The site posed a mixed chemical problem: leucine side chains lay among polar and charged groups on a surface assembled from helices, strands and loops, so a binder had to cover nonpolar patches without leaving buried polar atoms unpaired. The target was a Rothia transcriptional regulator, the AbiEi antitoxin of a type IV toxin–antitoxin system, and the binder was a 120-residue nanobody. Every structure and binding effect described here was computed, not measured.

Target sequence: MTQLETLHRKLLTCQELLARYASRHQFDTAIARGVYRRVARGIYMHRHDWSQLTREEAYLARVLALASSYQGIIFSHSTAAILHGLPFEKLPERVHVYSYHRTRAKDYTVHHGELHLPTETTVLSPGLRITSLERTLNDLSAADSPRTHRVRF

Starting nanobody: QVQLQESGGGLVQAGGSLRLSCAASGSLSGYVQVGWYRQAPGKEREQVAGILKLGILEYADSVKGRFTISRDNDTVYLQMNSLKPEDTAVYYCAALRLSRSNRYKLYGYWGQGTQVTVSS

Modelled complex:
Amino acid sequence: MTQLETLHRKLLTCQELLARYASRHQFDTAIARGVYRRVARGIYMHRHDWSQLTREEAYLARVLALASSYQGIIFSHSTAAILHGLPFEKLPERVHVYSYHRTRAKDYTVHHGELHLPTETTVLSPGLRITSLERTLNDLSAADSPRTHRVRF
Amino acid sequence: QVQLQESGGGLVQAGGSLRLSCAASGSLSGYVQVGWYRQAPGKEREQVAGILKLGILEYADSVKGRFTISRDNDTVYLQMNSLKPEDTAVYYCAALRLSRSNRYKLYGYWGQGTQVTVSS
């Protein structure tokens, strides 16, 4: 079982949690008491499980939570690089995504542009869509050197 | 600078199984991806399966559910079940790493390949 699959099992939807309580009020009370941490819109993790996460695991949990919270999300740039296992000196502050719709979101950084589907994306277990390795490297290269630049594989 | 050596290819009837092995002459720990590619005559080389550095697995749609990639230290395996004639190809082990001089450039290190032939 991969690290991502282990983390994914610890994430609970609002619907899953509500099914465990007799009423919305009891659920809201549990949230107010800090039994669960909200990881993304409608996605929670038990406080104990969250407290056991390393900094990297918490970042990956946020990535997984966003994927569950928003349909059709595609992770990109430094987020995709981390998921591909490319070396990084430090974790980025925010999760990076591509979106076709302009949205202002507090949970992630939105990049706009055109992806050639399906060739410029890949799907990782447990169902994360990210930019392909080649596209990810090209996106990162372009961000560092915006003049005419192209990475060949 | 790793050298890769594939083994385990051969002739098998449709529905059969084979297990390919890829022995590395050095550590694979510095590589961002290791995996298997294949090339049938007259076709472009295609990815069959890969292991990303976080242990995340990738599979081509044509082999999902039939092939399993795994790794034990510096040996990479491909278990191939329910083989079909269209799986006939030369299978290459590959390890990909980033260039030291340009961290956005990938280098691929390839084995010599092993022939897999699936008869109908």
């Amino acid at each position: 079982m991969t690290q991502l699959e282990t983390l994914h099992r610890k994430l609970l939807t609002c619907q899953e949690l509500l099914a465990r309580y007799a009423s919305r009020h009891q659920f809201d009370t549990a949230i107010a008491r800090g039994v669960y941490r909200r990881v993304a819109r409608g996605i929670y993790m038990h406080r104990h499980d969250w407290s056991q996460l390393t900094r990297e695991e918490a970042y990956l949990a946020r990535v997984l939570a966003l994927a569950s919270s928003y349909q059709g999300i595609i992770f990109s740039h430094s987020t995709a690089a981390i998921l591909h296992g490319l070396p990084f000196e430090k974790l980025p502050e925010r999760v990076h995504v591509y979106s076709y719709h302009r949205t202002r979101a507090k949970d992630y950084t939105v990049h706009h542009g055109e992806l050639h589907l399906p060739t410029e994306t890949t799907v990782l277990s447990p169902g994360l869509r990210i930019t392909s390795l080649e596209r990810t490297l090209n996106d990162l290269s372009a961000a560092d050197s915006p003049r005419t630049h192209r990475v060949r594989f | 600078q790793v050298q890769l050596q594939e083994s385990g290819g051969g002739l098998v009837q449709a529905g059969g199984s084979l297990r390919l092995s890829c022995a590395a002459s050095g550590s694979l720990s510095g590589y961002v991806q290791v995996g298997w590619y294949r090339q049938a005559p007259g076709k472009e080389r295609e990815q069959v399966a890969g292991i990303l550095k976080l242990g995340i697995l990738e599979y081509a749609d044509s082999v999902k559910g039939r092939f399993t990639i795994s790794r034990d230290n510096d040996t990479v395996y491909l278990q191939m079940n329910s083989l079909k004639p269209e799986d006939t190809a030369v299978y290459y082990c590959a390890a990909l790493r980033l260039s030291r001089s340009n961290r956005y450039k990938l280098y691929g290190y390839w084995g010599q390949g092993t022939q897999v032939t699936v008869s109908s």

Residues were numbered sequentially along each chain, not by an antibody scheme. Each mutant was compared with the baseline, meaning the best design up to that point. The first baseline was the starting nanobody, which had no reliably modelled position on the target.

With S99P in CDR3, the binder's predicted affinity fell. Proline restricts the backbone and removes an amide hydrogen, but neither version had a dependable pose, so contacts could not explain the loss.

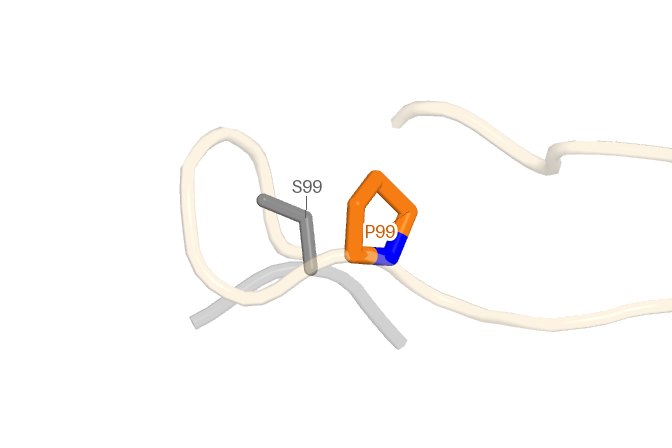
Binder substitution S99P, with the old side chain gray and the new one orange; target residues, blue in close-ups, are too distant to appear here. The close-ups each come from a single predicted structure, whose polar contacts are dashed; some don't hold up in repeat predictions, and the text doesn't count them.

Y59I in CDR2 likely left the binder neither tighter nor looser than the baseline. The isoleucine only grazed target strand residues T122 and V123, apparently too lightly to matter, and it was not kept.

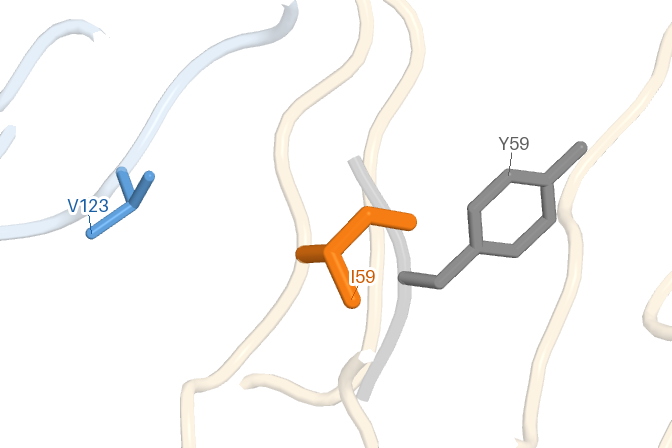
Binder substitution Y59I beside target V123.

The computed outcome for I56V/E58D/L106F was negative for binding. The mutant shortened two CDR2 side chains and enlarged one in CDR3. Like the baseline, it could not be placed reliably, and no single substitution could be blamed.

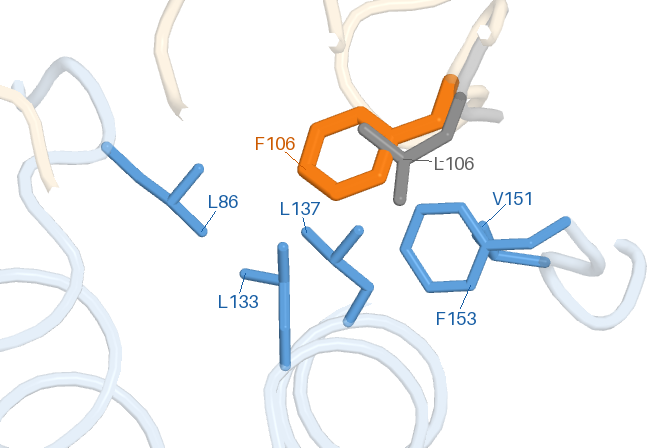
Binder substitution L106F with target L86, L133, L137, V151 and F153.

The CDR2 substitution I56G tightened the binder's modelled hold on the target. A defined pose emerged, in which G56 just brushed target L124. So light a contact suggested an indirect benefit: removing a branched side chain may have made room, or allowed the loop a backbone shape unavailable to isoleucine. This mutant became the baseline.

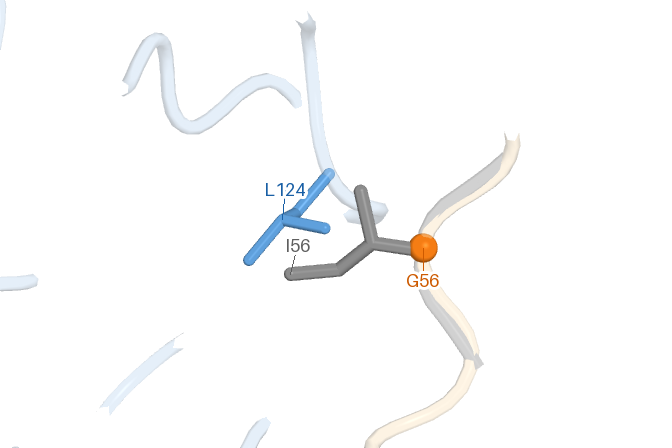
Binder substitution I56G near target L124, with the previous binder overlaid on the new pose.

The predicted affinity of the K53G mutant seemed about the same as the baseline's. In CDR2, K53 had rested against target G85, whereas glycine formed a main-chain hydrogen bond with the backbone of target H84. Binder E58 switched its hydrogen bond from the target's L133 backbone to T122, while binder L52 and D61 lost their packing against target H84 and P118, respectively. Gains and losses apparently cancelled, and K53 stayed.

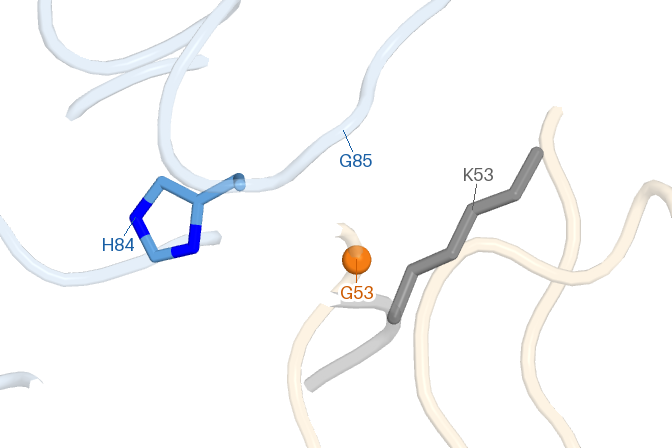
Binder substitution K53G with target H84 and G85.

When the binder carried L52Y/E58Y/R103N, its expected affinity fell sharply. In the baseline, L52 had lain against target H84, E58 had contacted target T122 and hydrogen-bonded to the L133 backbone, and CDR3 residue R103 had formed a salt bridge with target D144. The mutant had no credible pose. Added aromatic bulk in CDR2, the lost charge pair, or both could have been responsible.

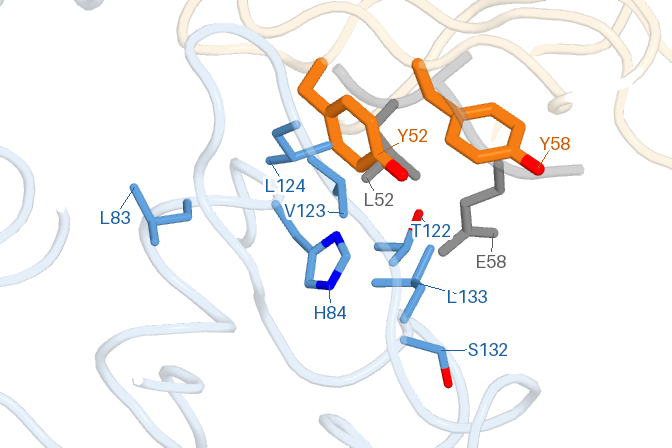
Binder substitutions L52Y/E58Y with target L83, H84, T122, L124 and L133.

R103G alone likely made the nanobody a far looser binder than the baseline. Glycine removed the positive group that had paired with D144 on a target helix, and the binding mode became uncertain. This pointed to the salt bridge as an anchor, although added CDR3 flexibility may also have contributed.

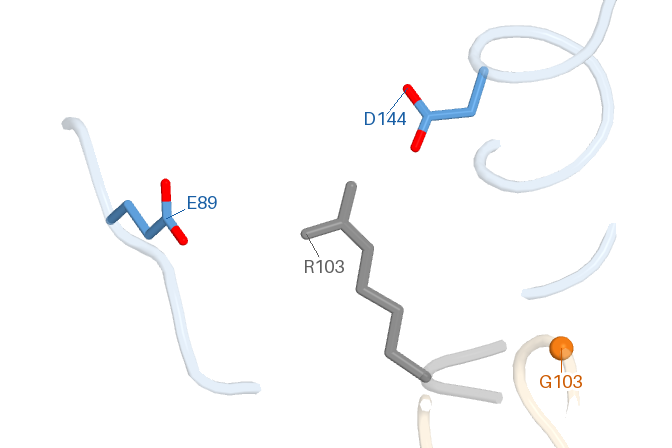
Binder substitution R103G, overlaid on the earlier pose, with target E89 and D144.

Computed against the baseline, G56D/R103Y/Y104F was strongly negative for binding. The mutant placed a charge where G56 had skimmed target L124 and gave up the R103 salt bridge. It also removed the hydroxyl of binder Y104, a CDR3 residue that had hydrogen-bonded to target D144 while lying across L140, S141 and D144. No clear pose remained, and the three effects could not be separated.

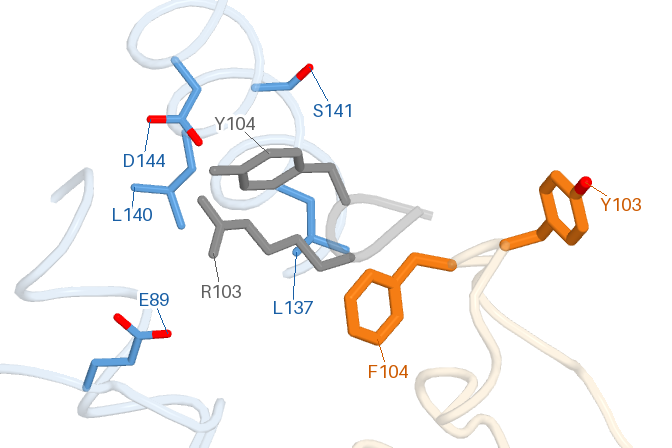
Binder substitutions R103Y/Y104F, overlaid on the earlier pose, with target E89, L137, L140, S141 and D144.

The predicted effect of Y104L was a looser hold on the target. Leucine offered neither the flat ring nor the hydroxyl of the tyrosine that had engaged target L140, S141 and D144, and the complex was no longer well defined. Hydrophobicity alone seemed insufficient for this partly polar helical surface.

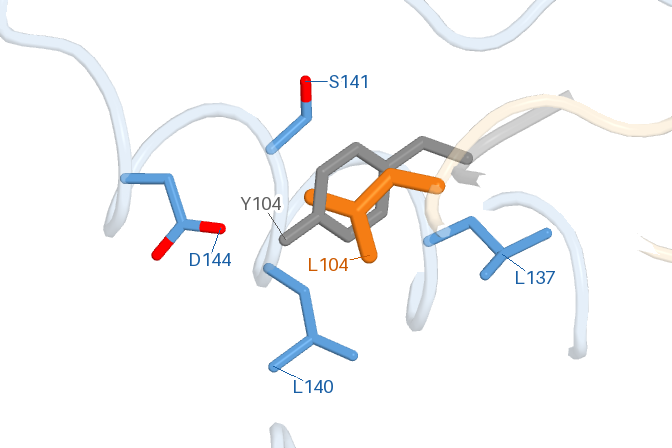
Binder substitution Y104L with target L137, L140, S141 and D144.

The L106V mutant appeared to have a far lower computed affinity than the baseline. In CDR3, L106 had nestled against the target's helical residues L133 and L137; with valine, the binder could not be positioned with confidence. This baseline may have depended on leucine's longer reach into that nonpolar patch.

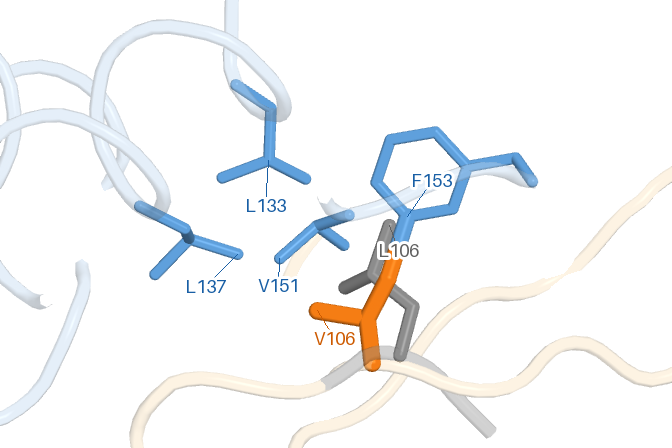
Binder substitution L106V with target L133, L137, V151 and F153.

With K53L/R103N/Y104Q, predicted affinity dropped steeply. The original residues had supplied the contact with target G85, the salt bridge to D144 and the aromatic packing beside it, and the mutant lacked a trustworthy pose. The result agreed with the earlier losses at binder positions 103 and 104 but did not isolate any substitution. The baseline still carried only I56G.

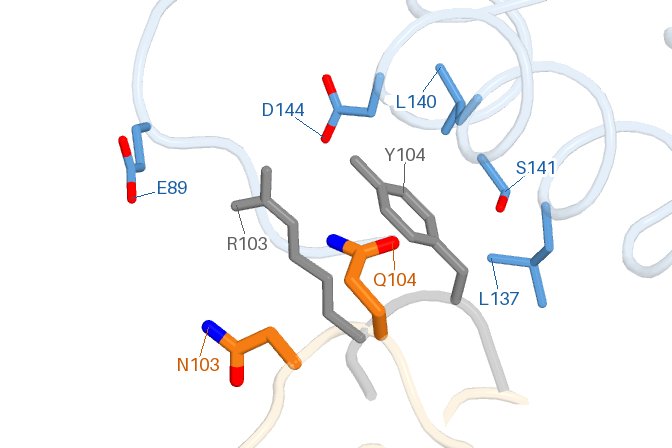
Binder substitutions R103N/Y104Q, overlaid on the earlier pose, with target E89, L137, L140, S141 and D144.

E58L was predicted to make the nanobody a far tighter binder. The CDR2 glutamate had contacted target T122 and the L133 backbone, whereas leucine settled against target L124 and the pose shifted. Binder L57 gained a backbone-to-backbone hydrogen bond with target S125, the backbone of binder Y59 bonded to target T122, and binder Y37 met target F153. Binder Q33, K53 and L54 lost their respective contacts with target L133, G85 and L83. Replacing a carboxylate, which is costly to bury, plausibly let CDR2 lie more favorably along the target strand. E58L joined I56G in the baseline.

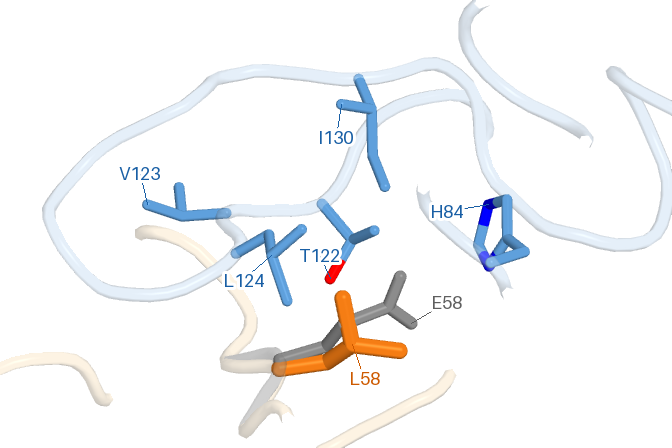
Binder substitution E58L with target H84, T122, V123, L124 and I130, with the previous binder overlaid on the new pose.

On this baseline, the computed outcome of Y59I was flat for binding. Isoleucine preserved the main-chain pairing with target V123 but lost the hydrogen bond to target T122. Binder Q33 regained target L133, while binder Y37 left target F153. Position 59 worked through its backbone, which probably explained its tolerance. The substitution was not adopted.

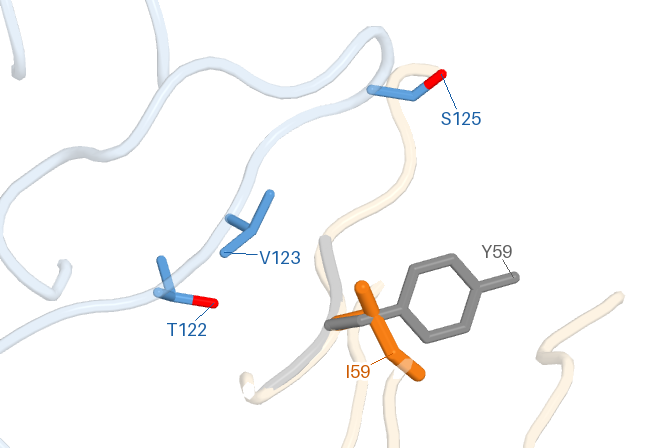
Binder substitution Y59I with target T122, V123 and S125.

Repeating L106V left the modelled hold neither tighter nor looser. Leucine had contacted target L133, L137 and F153, and valine retained L137 and F153. Binder V32 also lost target L86, and binder Y37 and W110 lost target F153. The contrast with the earlier large penalty suggested that the E58L interface relied less on side-chain length here. L106 was retained.

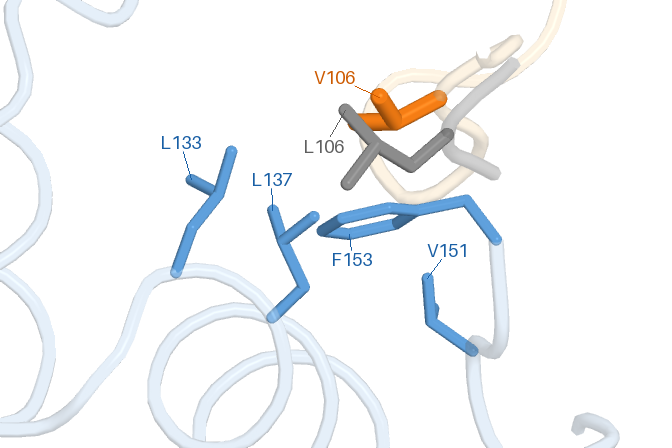
Binder substitution L106V among target L133, L137, V151 and F153.

The V32I/Y59I/Y107D mutant showed a higher predicted affinity than the baseline. In CDR1, V32 had contacted target L86, whereas the larger isoleucine reached target L133. I59 again kept the backbone pairing with target V123 without the bond to T122, and CDR3 position 107 had no persistent target contact before or after. Binder Y37 and L96 lost target F153, and binder K64 lost target V123. Because Y59I alone had been neutral, V32I, Y107D or the combination presumably supplied the gain, which the contacts did not clearly explain. All three entered the baseline.

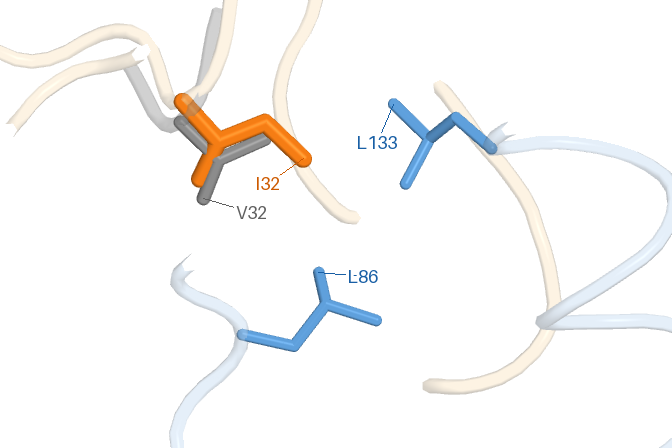
Binder substitution V32I with target L86 and L133.

Once the binder carried G55H/Y104M/K105L, its expected affinity fell. In CDR2, G55 had scarcely reached target T2, while histidine lay against target L4 and L83 and hydrogen-bonded to the I82 backbone. Binder position 104 left target L140, S141 and D144 for R147, T148 and H149, pairing its backbone with that of R150. Binder L105 also met target R150, whereas lysine had only brushed target L137. The pose shifted, adding contacts with target L124, S125 and L86 but breaking those of binder I32, Q47 and L98 with target L133, T122 and L86. The new contacts near the target's termini apparently did not repay those surrendered, and the baseline stood.

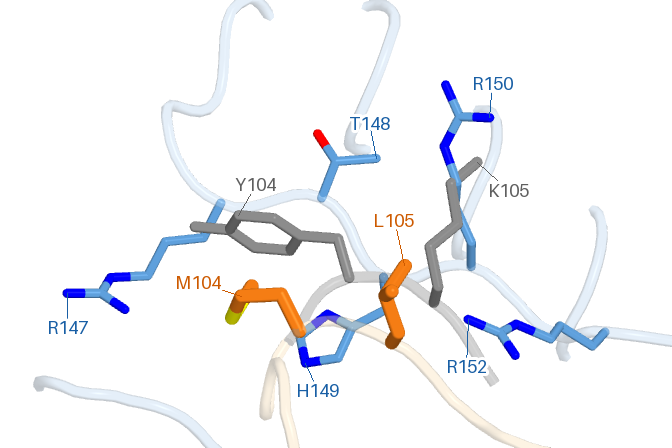
Binder substitutions Y104M/K105L with target R147, T148, H149, R150 and R152, with the previous binder overlaid on the new pose.

G55I/L57Q/L98R likely made the nanobody a much looser binder than the baseline. I55 exchanged glycine's faint contact with target T2 for packing and backbone pairing with target L4, and Q57 kept and supplemented the backbone hydrogen bonding to target S125. In CDR3, L98 had covered target L86, P87 and L137, but arginine retained only P87. Binder Q33, L52 and L106 gained contacts, while I32 lost target L133, Q47 lost target T122, and the R103 salt bridge to target D144 broke. A charge on a nonpolar patch was a plausible cause, although L98R was never tested alone. The mutant was discarded.

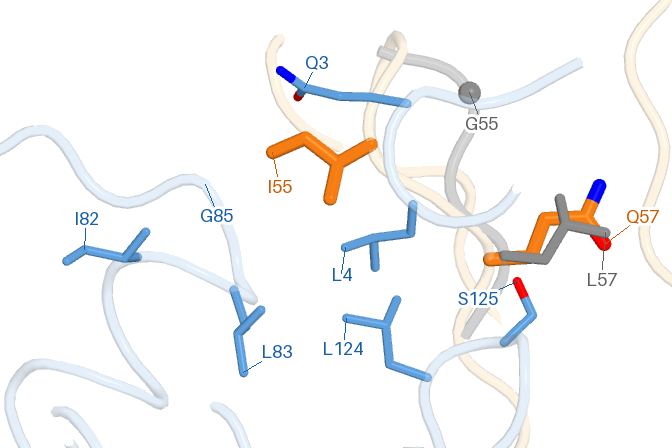
Binder substitutions G55I/L57Q with target L4, I82, L83, L124 and S125, with the previous binder overlaid on the new pose.

The best design overall was V32I/I56G/E58L/Y59I/Y107D. It was predicted to bind far better than the starting nanobody, through a confidently modelled interface.

Final sequence: QVQLQESGGGLVQAGGSLRLSCAASGSLSGYIQVGWYRQAPGKEREQVAGILKLGGLLIADSVKGRFTISRDNDTVYLQMNSLKPEDTAVYYCAALRLSRSNRYKLDGYWGQGTQVTVSS

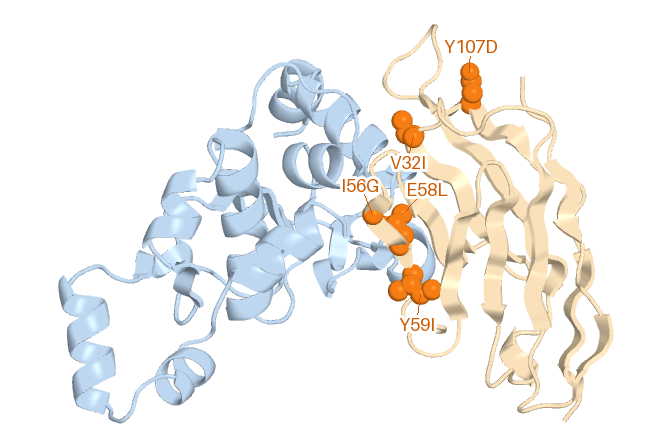
The final complex, with the target pale blue, the binder pale orange and the side chains that differ from the start as orange spheres.

Taken together, the predictions favored a binder whose CDR2 ran along target residues T122 to S125. This called for glycine at binder position 56, leucine rather than glutamate at 58 against target L124, and backbone hydrogen bonds from 57 and 59 to target S125 and V123. Either tyrosine or isoleucine served at 59. Binder L52 covered target H84, while framework residues Q47 and D61 added a hydrogen bond to target T122 and a salt bridge to target R129.

They also favored aliphatic side chains at binder positions 32, 98 and 106 over the target's L86, P87, L133 and L137 patch, together with arginine at 103 and tyrosine at 104 to engage target D144 and its helical neighbors. The clearest changes to avoid were removing the positive charge at 103 and replacing the tyrosine at 104, whereas shortening 106 was costly only before E58L was present. On the weaker evidence of combined substitutions, the predictions also disfavored aromatic bulk at 52 and 58, large residues at 55 and a charge at 98.